# Fitting a Nanobody to a Strand and a Helix

A site that mixes exposed backbone, nonpolar patches and charged side chains poses a chemical problem: a binder must cover the nonpolar surface while replacing the hydrogen bonds that polar groups lose when water is displaced. The target here, a signal transducing protein from Spirosomataceae, presented such a site across a strand and a nearby helix.

Target sequence: MTGWIKIFESENTIKVELAKAYLVDEHQIEVVVLNKQASSYNNLFGLSELYVHVSKAVLAKFLLENEGRISDVLN

Starting nanobody: EVQLLESGGGEVQPGGSLRLSCAASGSTISDYDMSWYRQAPGKQREWVSTILPSGETNYAESVKGRFTISRDNAKNTLYLQMSSLRAEDTAVYYCARGGSLGERSRDGLSYWGQGTLVTVKP

Here is the predicted structure of the unmutated complex.
């Protein structure tokens, strides 16, 4: 994906899907989620990765870290 | 620990050129998405350009064809070559190191330089 970078990852797919829903629904930021568990024998506990376009990356990280539910999800 | 120091700003005539540098310490910049942002007086900080670990580069539409982002891994330094400068390019320019937030990674923190002022005189 040209111009897209990972800004969040978790072994708990629910946390990644909640972060996606927040960014998409409340801030209209496009998000792609990649799940690596199904494609790798060496990743037994699954890892979900959240990608955004580089032009939105700093804003998206700020929202997840400071104003979103990231601390609630991470706990 | 991670420090980013911009330099190379100054005054320039319209149509002129400048090269900005961002010297990094405490982190290997080739491992991270590295970006330039700018902030004009009274405006929000705006994304300018990013270079990824792969070497892929991306630019805001307002600067495509005029600005080139690059890095020198041996010097751990990020660059922004600006040409065909216009009055609207007047701003404080910041470099930033990105990363990914996550339960298993401390790499997610963003780091910012103090900025360097670019003034394009009318």
């Amino acid at each position: 994906m040209t111009g897209w970078i990972k800004i969040f990852e978790s072994e708990n797919t629910i946390k990644v899907e909640l972060a996606k829903a927040y960014l998409v629904d409340e801030h209209q930021i496009e998000v792609v989620v990649l799940n690596k568990q199904a494609s790798s024998y060496n990743n037994l506990f699954g890892l979900s990765e959240l990608y955004v376009h580089v032009s939105k990356a700093v804003l998206a990280k700020f929202l997840l870290e400071n104003e979103g539910r990231i601390s609630d999800v991470l706990n | 620990e991670v420090q980013l120091l911009e330099s190379g700003g100054g005054e320039v005539q319209p149509g002129g050129s400048l090269r900005l540098s961002c010297a990094a310490s405490g982190s290997t910049i080739s491992d991270y998405d590295m970006s330039w942002y700018r902030q004009a007086p009274g405006k929000q900080r705006e994304w300018v350009s990013t270079i990824l670990p792969s070497g892929e580069t991306n630019y805001a539409e307002s600067v495509k064809g005029r600005f080139t982002i690059s890095r020198d891994n041996a010097k751990n330094t990020l660059y922004l070559q600006m040409s065909s400068l216009r009055a609207e390019d007047t701003a404080v320019y910041y470099c930033a190191r990105g990363g990914s937030l996550g339960e298993r990674s401390r790499d997610g923190l963003s780091y910012w330089g103090q900025g360097t002022l670019v003034t394009v005189k009318p």

All structures and outcomes described here were computed rather than measured. Residues are numbered sequentially along each chain, not by an antibody scheme. Each substitution was made in the current lead and carried forward only if predicted binding improved.

## Round 1: G102S

The G102S form was predicted to perform better against the target than the starting design, and became the current lead. In the binder's CDR3 loop, Gly102 had grazed target Phe8 and Glu9, while serine grazed only Glu9. These contacts did not explain the gain.

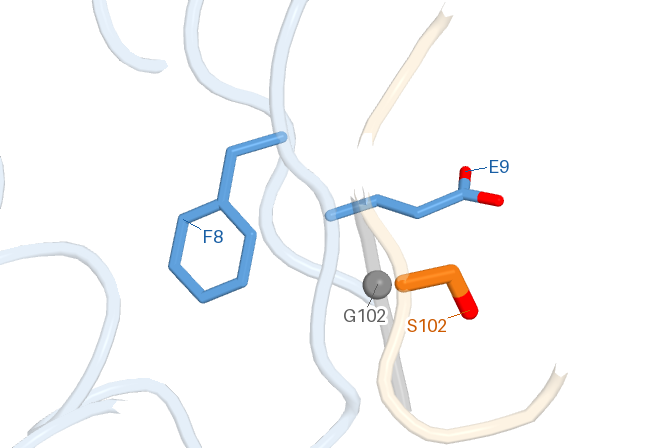
G102S is shown with the old residue in gray, the new side chain in orange, and target Phe8 and Glu9 in blue. In every panel, a dashed line is a polar contact in that particular model; the description keeps to bonds found in a majority of the models.

## Round 2: E56R

Compared with the current lead, the binder carrying E56R showed a loss of predicted affinity. In CDR2, Glu56 had rested against target Thr2 and hydrogen-bonded to the backbone of Gly3. Arginine kept only a glancing contact with Thr2, perhaps because its side chain cannot accept a hydrogen bond as a carboxylate does.

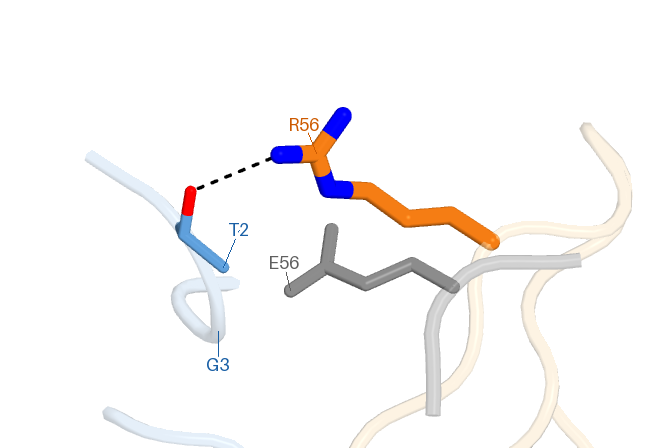
E56R is shown beside target Thr2 and Gly3.

## Round 3: S110T

The substitution S110T tended to improve modelled binding and was carried forward. Threonine preserved the hydrogen bond from this CDR3 position to target Lys61 and added packing against Val58, probably through its extra methyl group. Elsewhere, binder Arg106 gained a hydrogen bond to target Asn75.

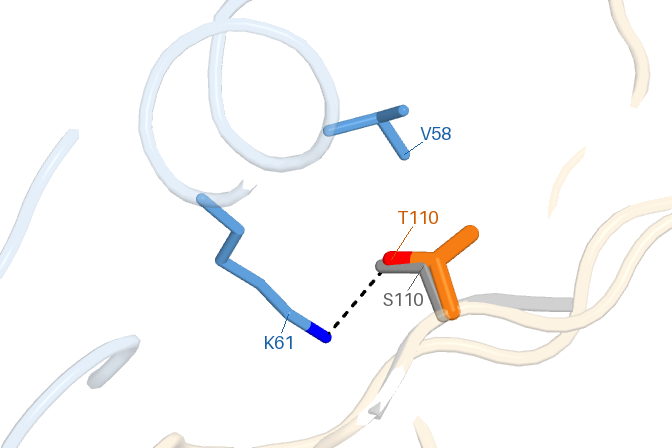
S110T is shown with target Val58 and Lys61.

## Round 4: G99E

The G99E form was predicted to perform far worse than the current lead. The backbone of Gly99, in CDR3, had hydrogen-bonded to target Lys61, but the variant could not be placed reliably on the target. Although glutamate can pair with lysine, there may have been no room for a side chain here.

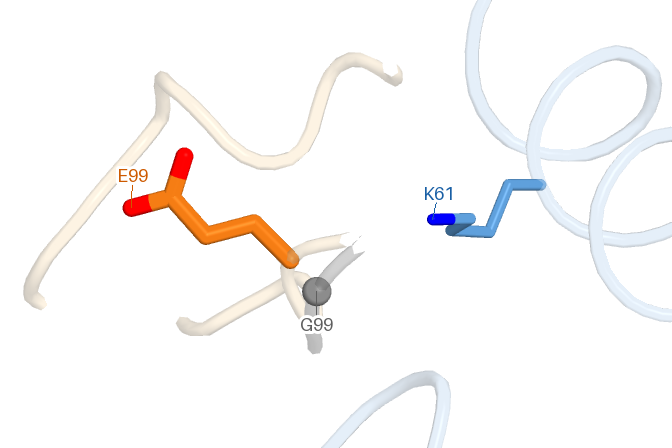
G99E is shown near target Lys61.

## Round 5: G98S

Relative to the current lead, the binder carrying G98S showed a large loss of computed affinity. Gly98 in CDR3 had brushed target Lys61, and serine brushed both Val58 and Lys61. So small a change in contacts did not account for the loss; the loop may have needed a backbone conformation that favors glycine.

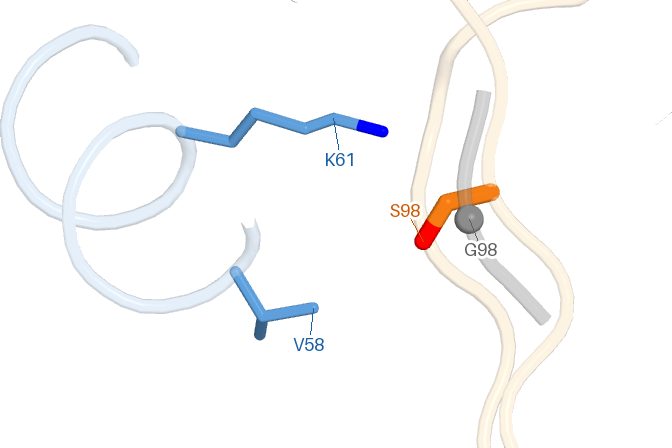
G98S is shown with target Val58 and Lys61.

## Round 6: T110E

The substitution T110E sharply worsened predicted binding. Binder Thr110 had packed against target Val58 while hydrogen-bonding to Lys61, whereas the glutamate variant gave no dependable binding arrangement. A longer, charged side chain was probably a poor match for the nonpolar valine, despite the lysine nearby.

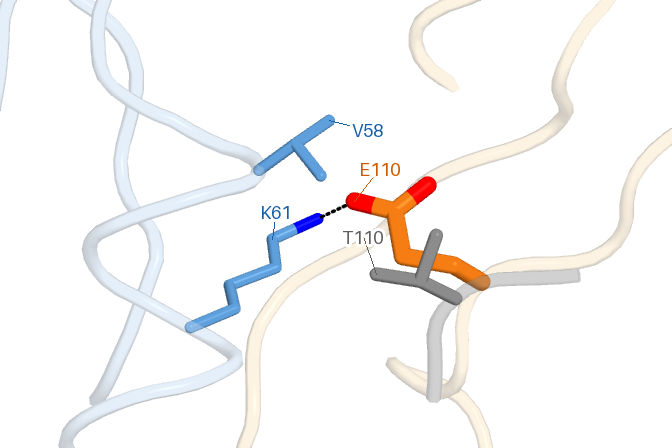
T110E is shown beside target Val58 and Lys61.

## Round 7: E103D

Against the target, the E103D form was computed to perform worse than the current lead. Glu103 in CDR3 had packed against and hydrogen-bonded to target Ser10, and formed a salt bridge with Lys15. Aspartate, shorter by a methylene group, made no lasting contact, possibly for lack of reach.

The whole binder also shifted. Its Ser100 lost contacts with target Lys6, Ile7 and Phe8, while its Asp33, Leu52 and Arg104 gained contacts with target Lys61, Val54 and Asn75, respectively.

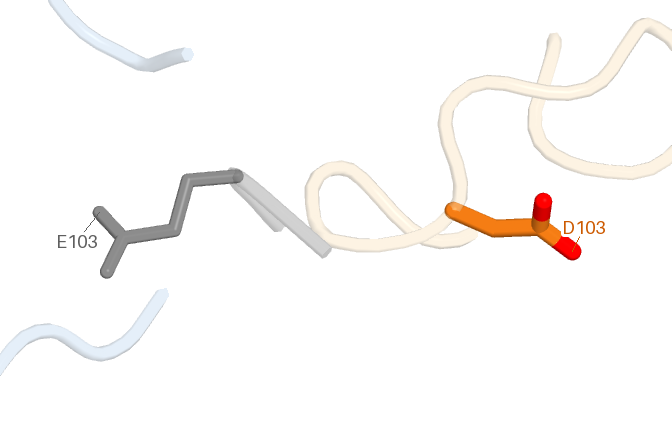
E103D is shown with the old binder laid onto the new pose and no target residue close enough to draw.

## Round 8: L109F

The binder carrying L109F showed essentially no change in predicted affinity from the current lead, so leucine was retained. Leu109 in CDR3 had only skimmed target Lys61 and Glu65. Phenylalanine settled against Glu65, but binder Arg106 lost its hydrogen bond to target Asn75, and the changes may have offset each other.

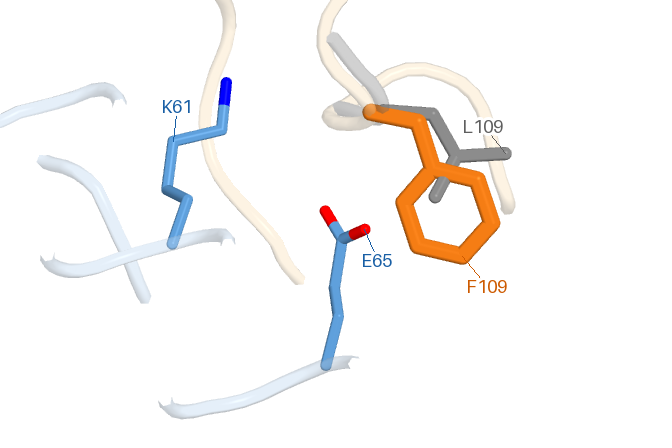
L109F is shown with target Lys61 and Glu65.

## Round 9: S102Y

The substitution S102Y tended to improve computed binding and joined the current lead. Binder Ser102 had made only faint contact with target Glu9 and Leu74. Tyrosine packed against Glu9 and Glu11 and hydrogen-bonded to Glu11, suggesting that a ring tipped with a hydroxyl suited these acidic residues.

Binder Ser100 also gained a hydrogen bond to target Glu9. In exchange, binder Glu103 lost its hydrogen bond to target Ser10 and its salt bridge to Lys15, and binder Arg104 lost its salt bridge to target Glu11.

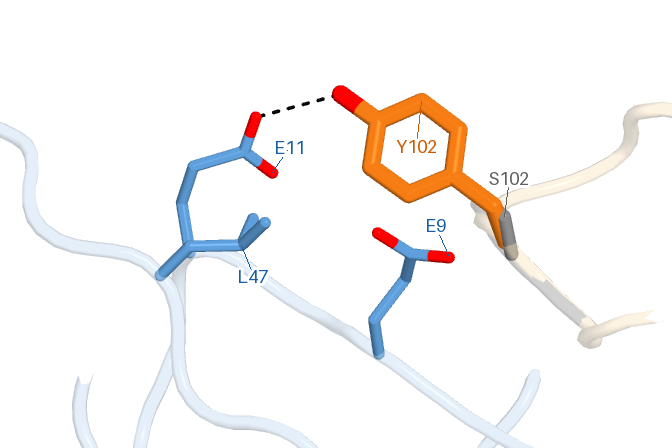
S102Y is shown with target Glu9, Glu11 and Leu47.

## Round 10: S100V

The S100V form was predicted to perform on a par with the current lead and was not kept. Ser100 in CDR3 had packed against target Lys6 and Ile7 and hydrogen-bonded to Glu9 and the Phe8 backbone. Valine gave up those bonds but lay against the strand from Lys6 to Glu9, while binder Leu101 gained contact with target Leu64. Added packing apparently compensated for lost hydrogen bonding.

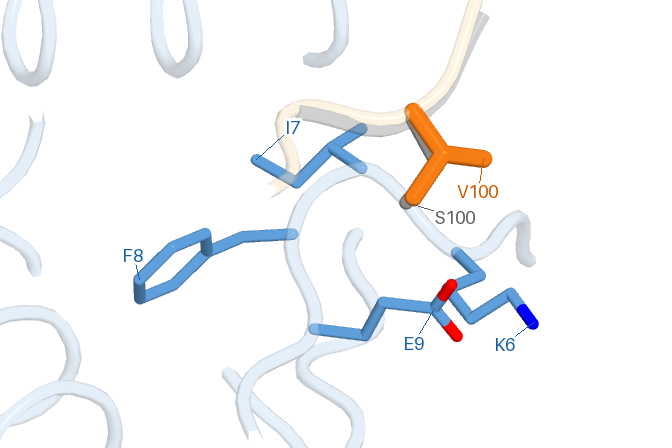
S100V is shown along target Lys6, Ile7, Phe8 and Glu9.

## Round 11: G98E

Compared with the current lead, the binder carrying G98E showed a large loss of predicted affinity. Binder Gly98 had scarcely met target Lys61, yet glutamate left the complex without a trustworthy model. Together with G98S, this suggested a need for glycine's small size or flexibility.

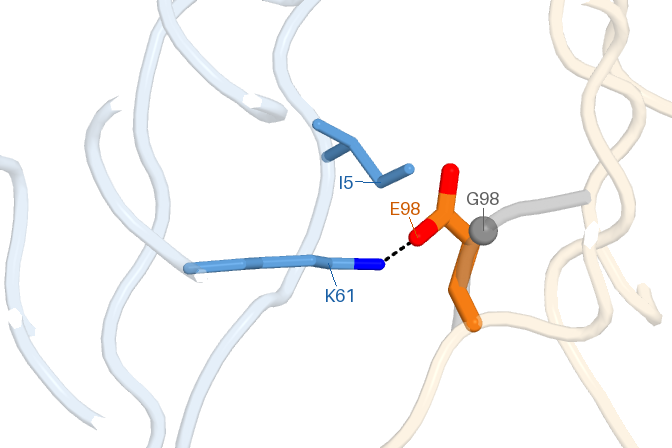
G98E is shown near target Ile5 and Lys61.

## Round 12: L109G

The substitution L109G tended to worsen modelled binding. Like leucine, glycine lay at the fringe of target Lys61 and Glu65. However, binder Thr110 lost its hydrogen bond to target Lys61, even as binder Glu103 recovered its bonds to target Ser10 and Lys15. Since phenylalanine had been tolerated, bulk at position 109 may have supported the loop.

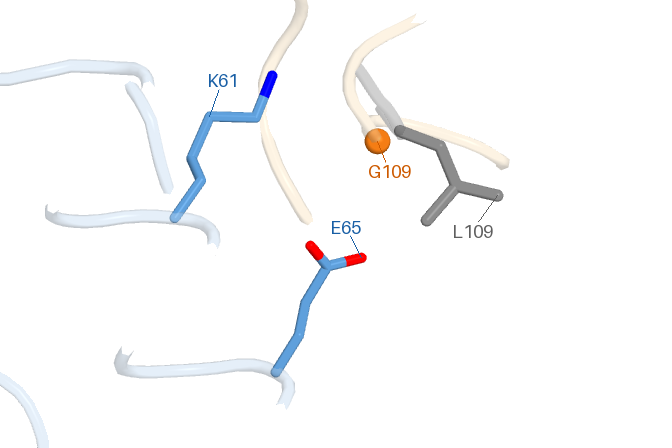
L109G is shown with target Lys61 and Glu65.

## Round 13: G99L

The G99L form was computed to perform far worse than the current lead. Binder Gly99 had offered its backbone to target Lys61, and with leucine no reliable complex emerged. Charged and nonpolar replacements had now fared alike, pointing to crowding or backbone strain near the target helix.

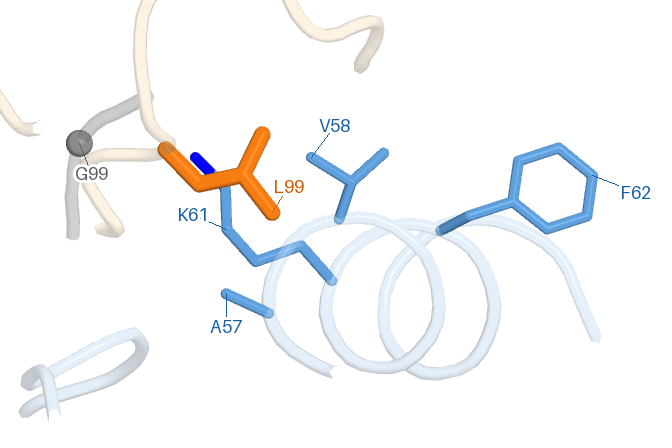
The G99L variant is laid onto the earlier design's pose, beside target Ala57, Val58, Lys61 and Phe62.

## Round 14: T50N

The binder carrying T50N showed a steep loss of predicted affinity relative to the current lead. Thr50 in CDR2 had rested on target Val54, whereas the asparagine variant's placement was uncertain. A polar amide probably matched this nonpolar spot less well than threonine's compact, methyl-bearing branch.

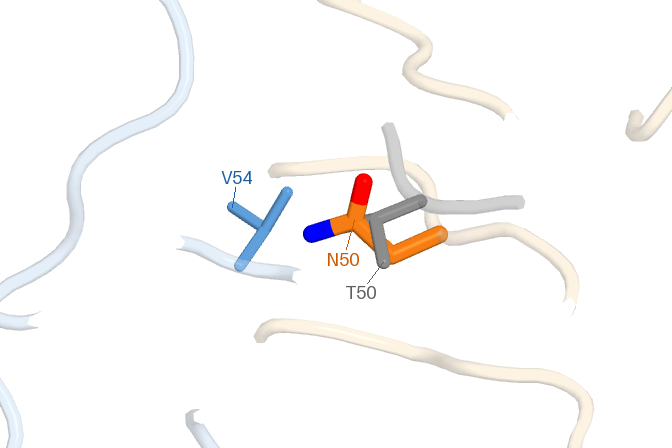
T50N is shown beside target Val54.

## Round 15: S100N

The substitution S100N greatly worsened computed binding. Asparagine kept serine's contact with target Lys6 and its hydrogen bonds to Phe8 and Glu9, but lost the packing against Ile7. Binder Tyr102 also lost its hold on target Glu11, although an unfavorable approach of binder Glu103 to that residue disappeared. Given that valine had been tolerated, a compact fit seemed to matter more here than hydrogen bonding.

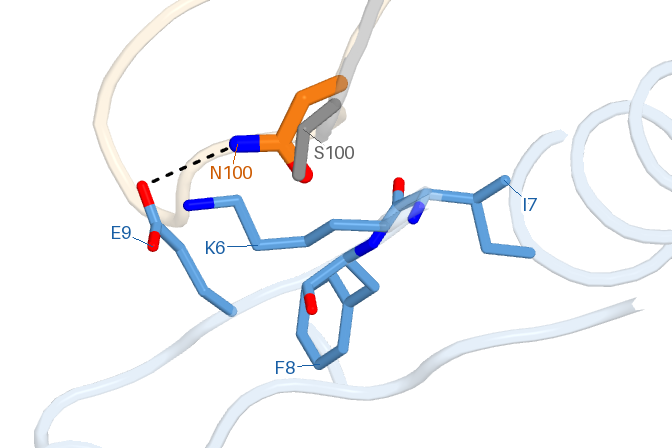
S100N is shown along target Lys6, Ile7, Phe8 and Glu9.

## Round 16: L101Y

Against the target, the L101Y form was predicted to perform far worse than the current lead. Leu101 in CDR3 had bridged strand and helix, pairing its backbone with those of target Ile7 and Glu9 while packing against Phe8, Lys61 and Glu65. The tyrosine variant could not be positioned with confidence, perhaps because its larger, rigid ring did not fit that space.

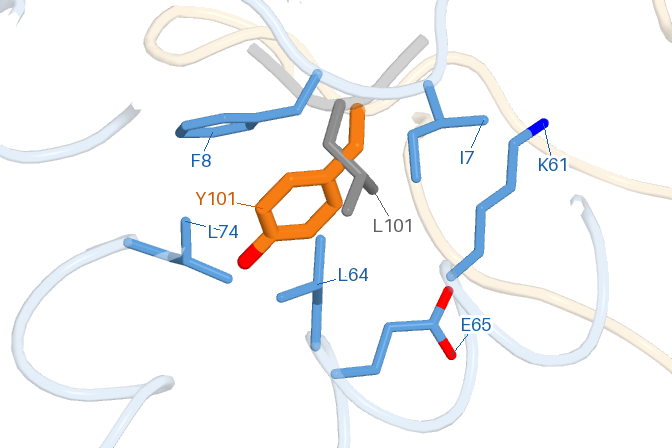
L101Y is shown among target Ile7, Phe8, Lys61, Leu64, Glu65 and Leu74.

## Round 17: L52S

The binder carrying L52S showed about the same modelled affinity as the current lead and was set aside. Leu52 in CDR2 had leaned on target Ile5, whereas serine made no persistent contact, and binder Thr110 lost its packing against target Val58. The contacts did not explain why these losses were tolerated.

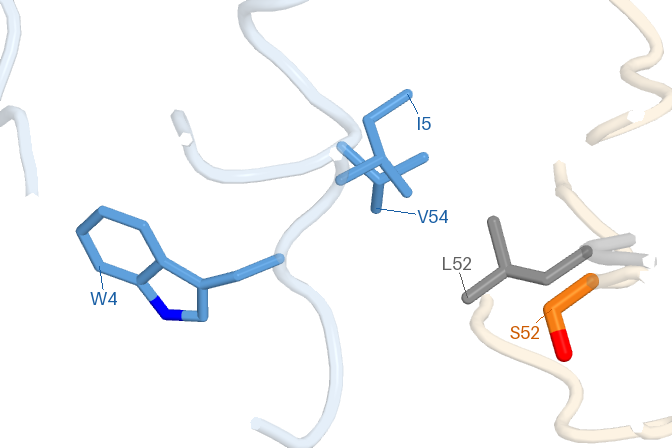
L52S is shown with target Trp4, Ile5 and Val54.

## Round 18: D33F

The substitution D33F severely worsened predicted binding. Asp33 in CDR1 had packed against target Ile5, but the phenylalanine variant had no well-defined place on the target. Although isoleucine is a natural partner for a nonpolar ring, the available space may have been too small.

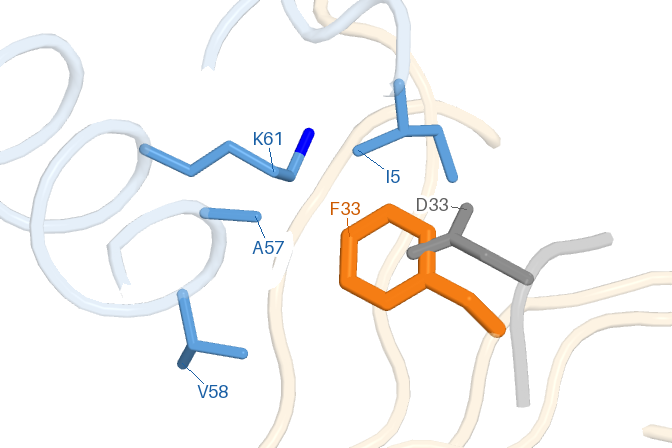
D33F is shown with target Ile5, Ala57, Val58 and Lys61.

## Round 19: T110V

The T110V form was computed to perform far worse than the current lead. Valine, which has a methyl in place of threonine's hydroxyl, kept the packing against target Val58 but lost the hydrogen bond to Lys61. Binder Ser100 lost its contacts with target Lys6, Ile7 and Phe8, while binder Asp33 gained a salt bridge to target Lys61 and binder Leu101 reached target Leu64. The near match in shape suggested that the hydroxyl helped keep CDR3 seated.

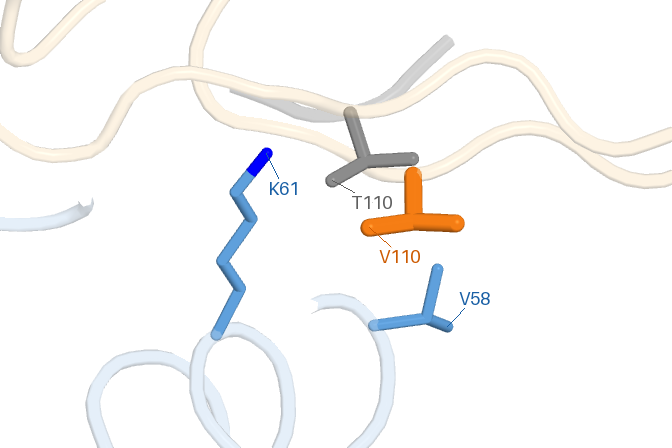
T110V is shown beside target Val58 and Lys61.

## What the target asks of a binder

The best design of the series combined S102Y with S110T, tyrosine having replaced the serine introduced by G102S. Its predicted binding was far better than that of the starting design, and its interface was modelled with moderate confidence.

Final nanobody: EVQLLESGGGEVQPGGSLRLSCAASGSTISDYDMSWYRQAPGKQREWVSTILPSGETNYAESVKGRFTISRDNAKNTLYLQMSSLRAEDTAVYYCARGGSLYERSRDGLTYWGQGTLVTVKP

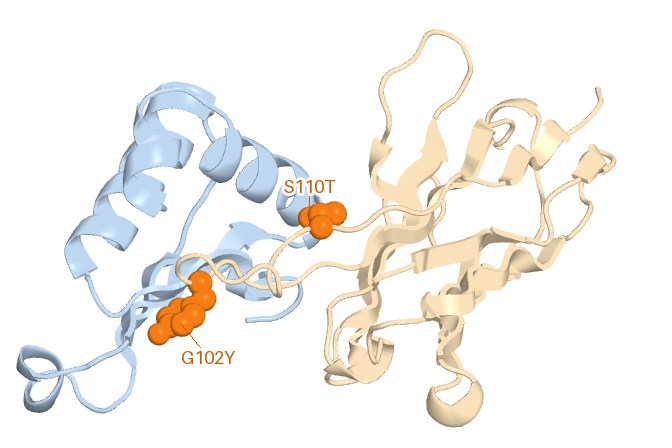
The final complex is shown with the target in pale blue, the binder in pale orange, and side chains that differ from the start as orange spheres.

The predictions favored a CDR3 that paired with the target strand while holding Lys61 on the target helix. Along the strand, they favored a compact serine or valine at binder position 100, leucine at 101, and tyrosine at 102 to meet target Glu9 and Glu11. Near the helix, they favored glycine at binder positions 98 and 99, leucine or phenylalanine at 109, and threonine at 110 to serve both target Val58 and Lys61.

Outside that loop, the predictions preferred binder Asp33, Thr50 and Glu56 to the single alternative tried at each, while position 52 tolerated serine. The binder's framework residues Tyr37, Trp47 and Trp112 covered the target helix around Val54 and Val58, but were never varied.

The predictions disfavored side chains at binder positions 98 and 99, aromatic rings at 33 and 101, asparagine at 50 and 100, charge reversal at 56, shortening at 103 and 109, and loss of the hydroxyl at 110. Placing glutamate near target Lys61 fared poorly wherever it was tried, suggesting that at this site an opposite charge could not make up for a poor fit.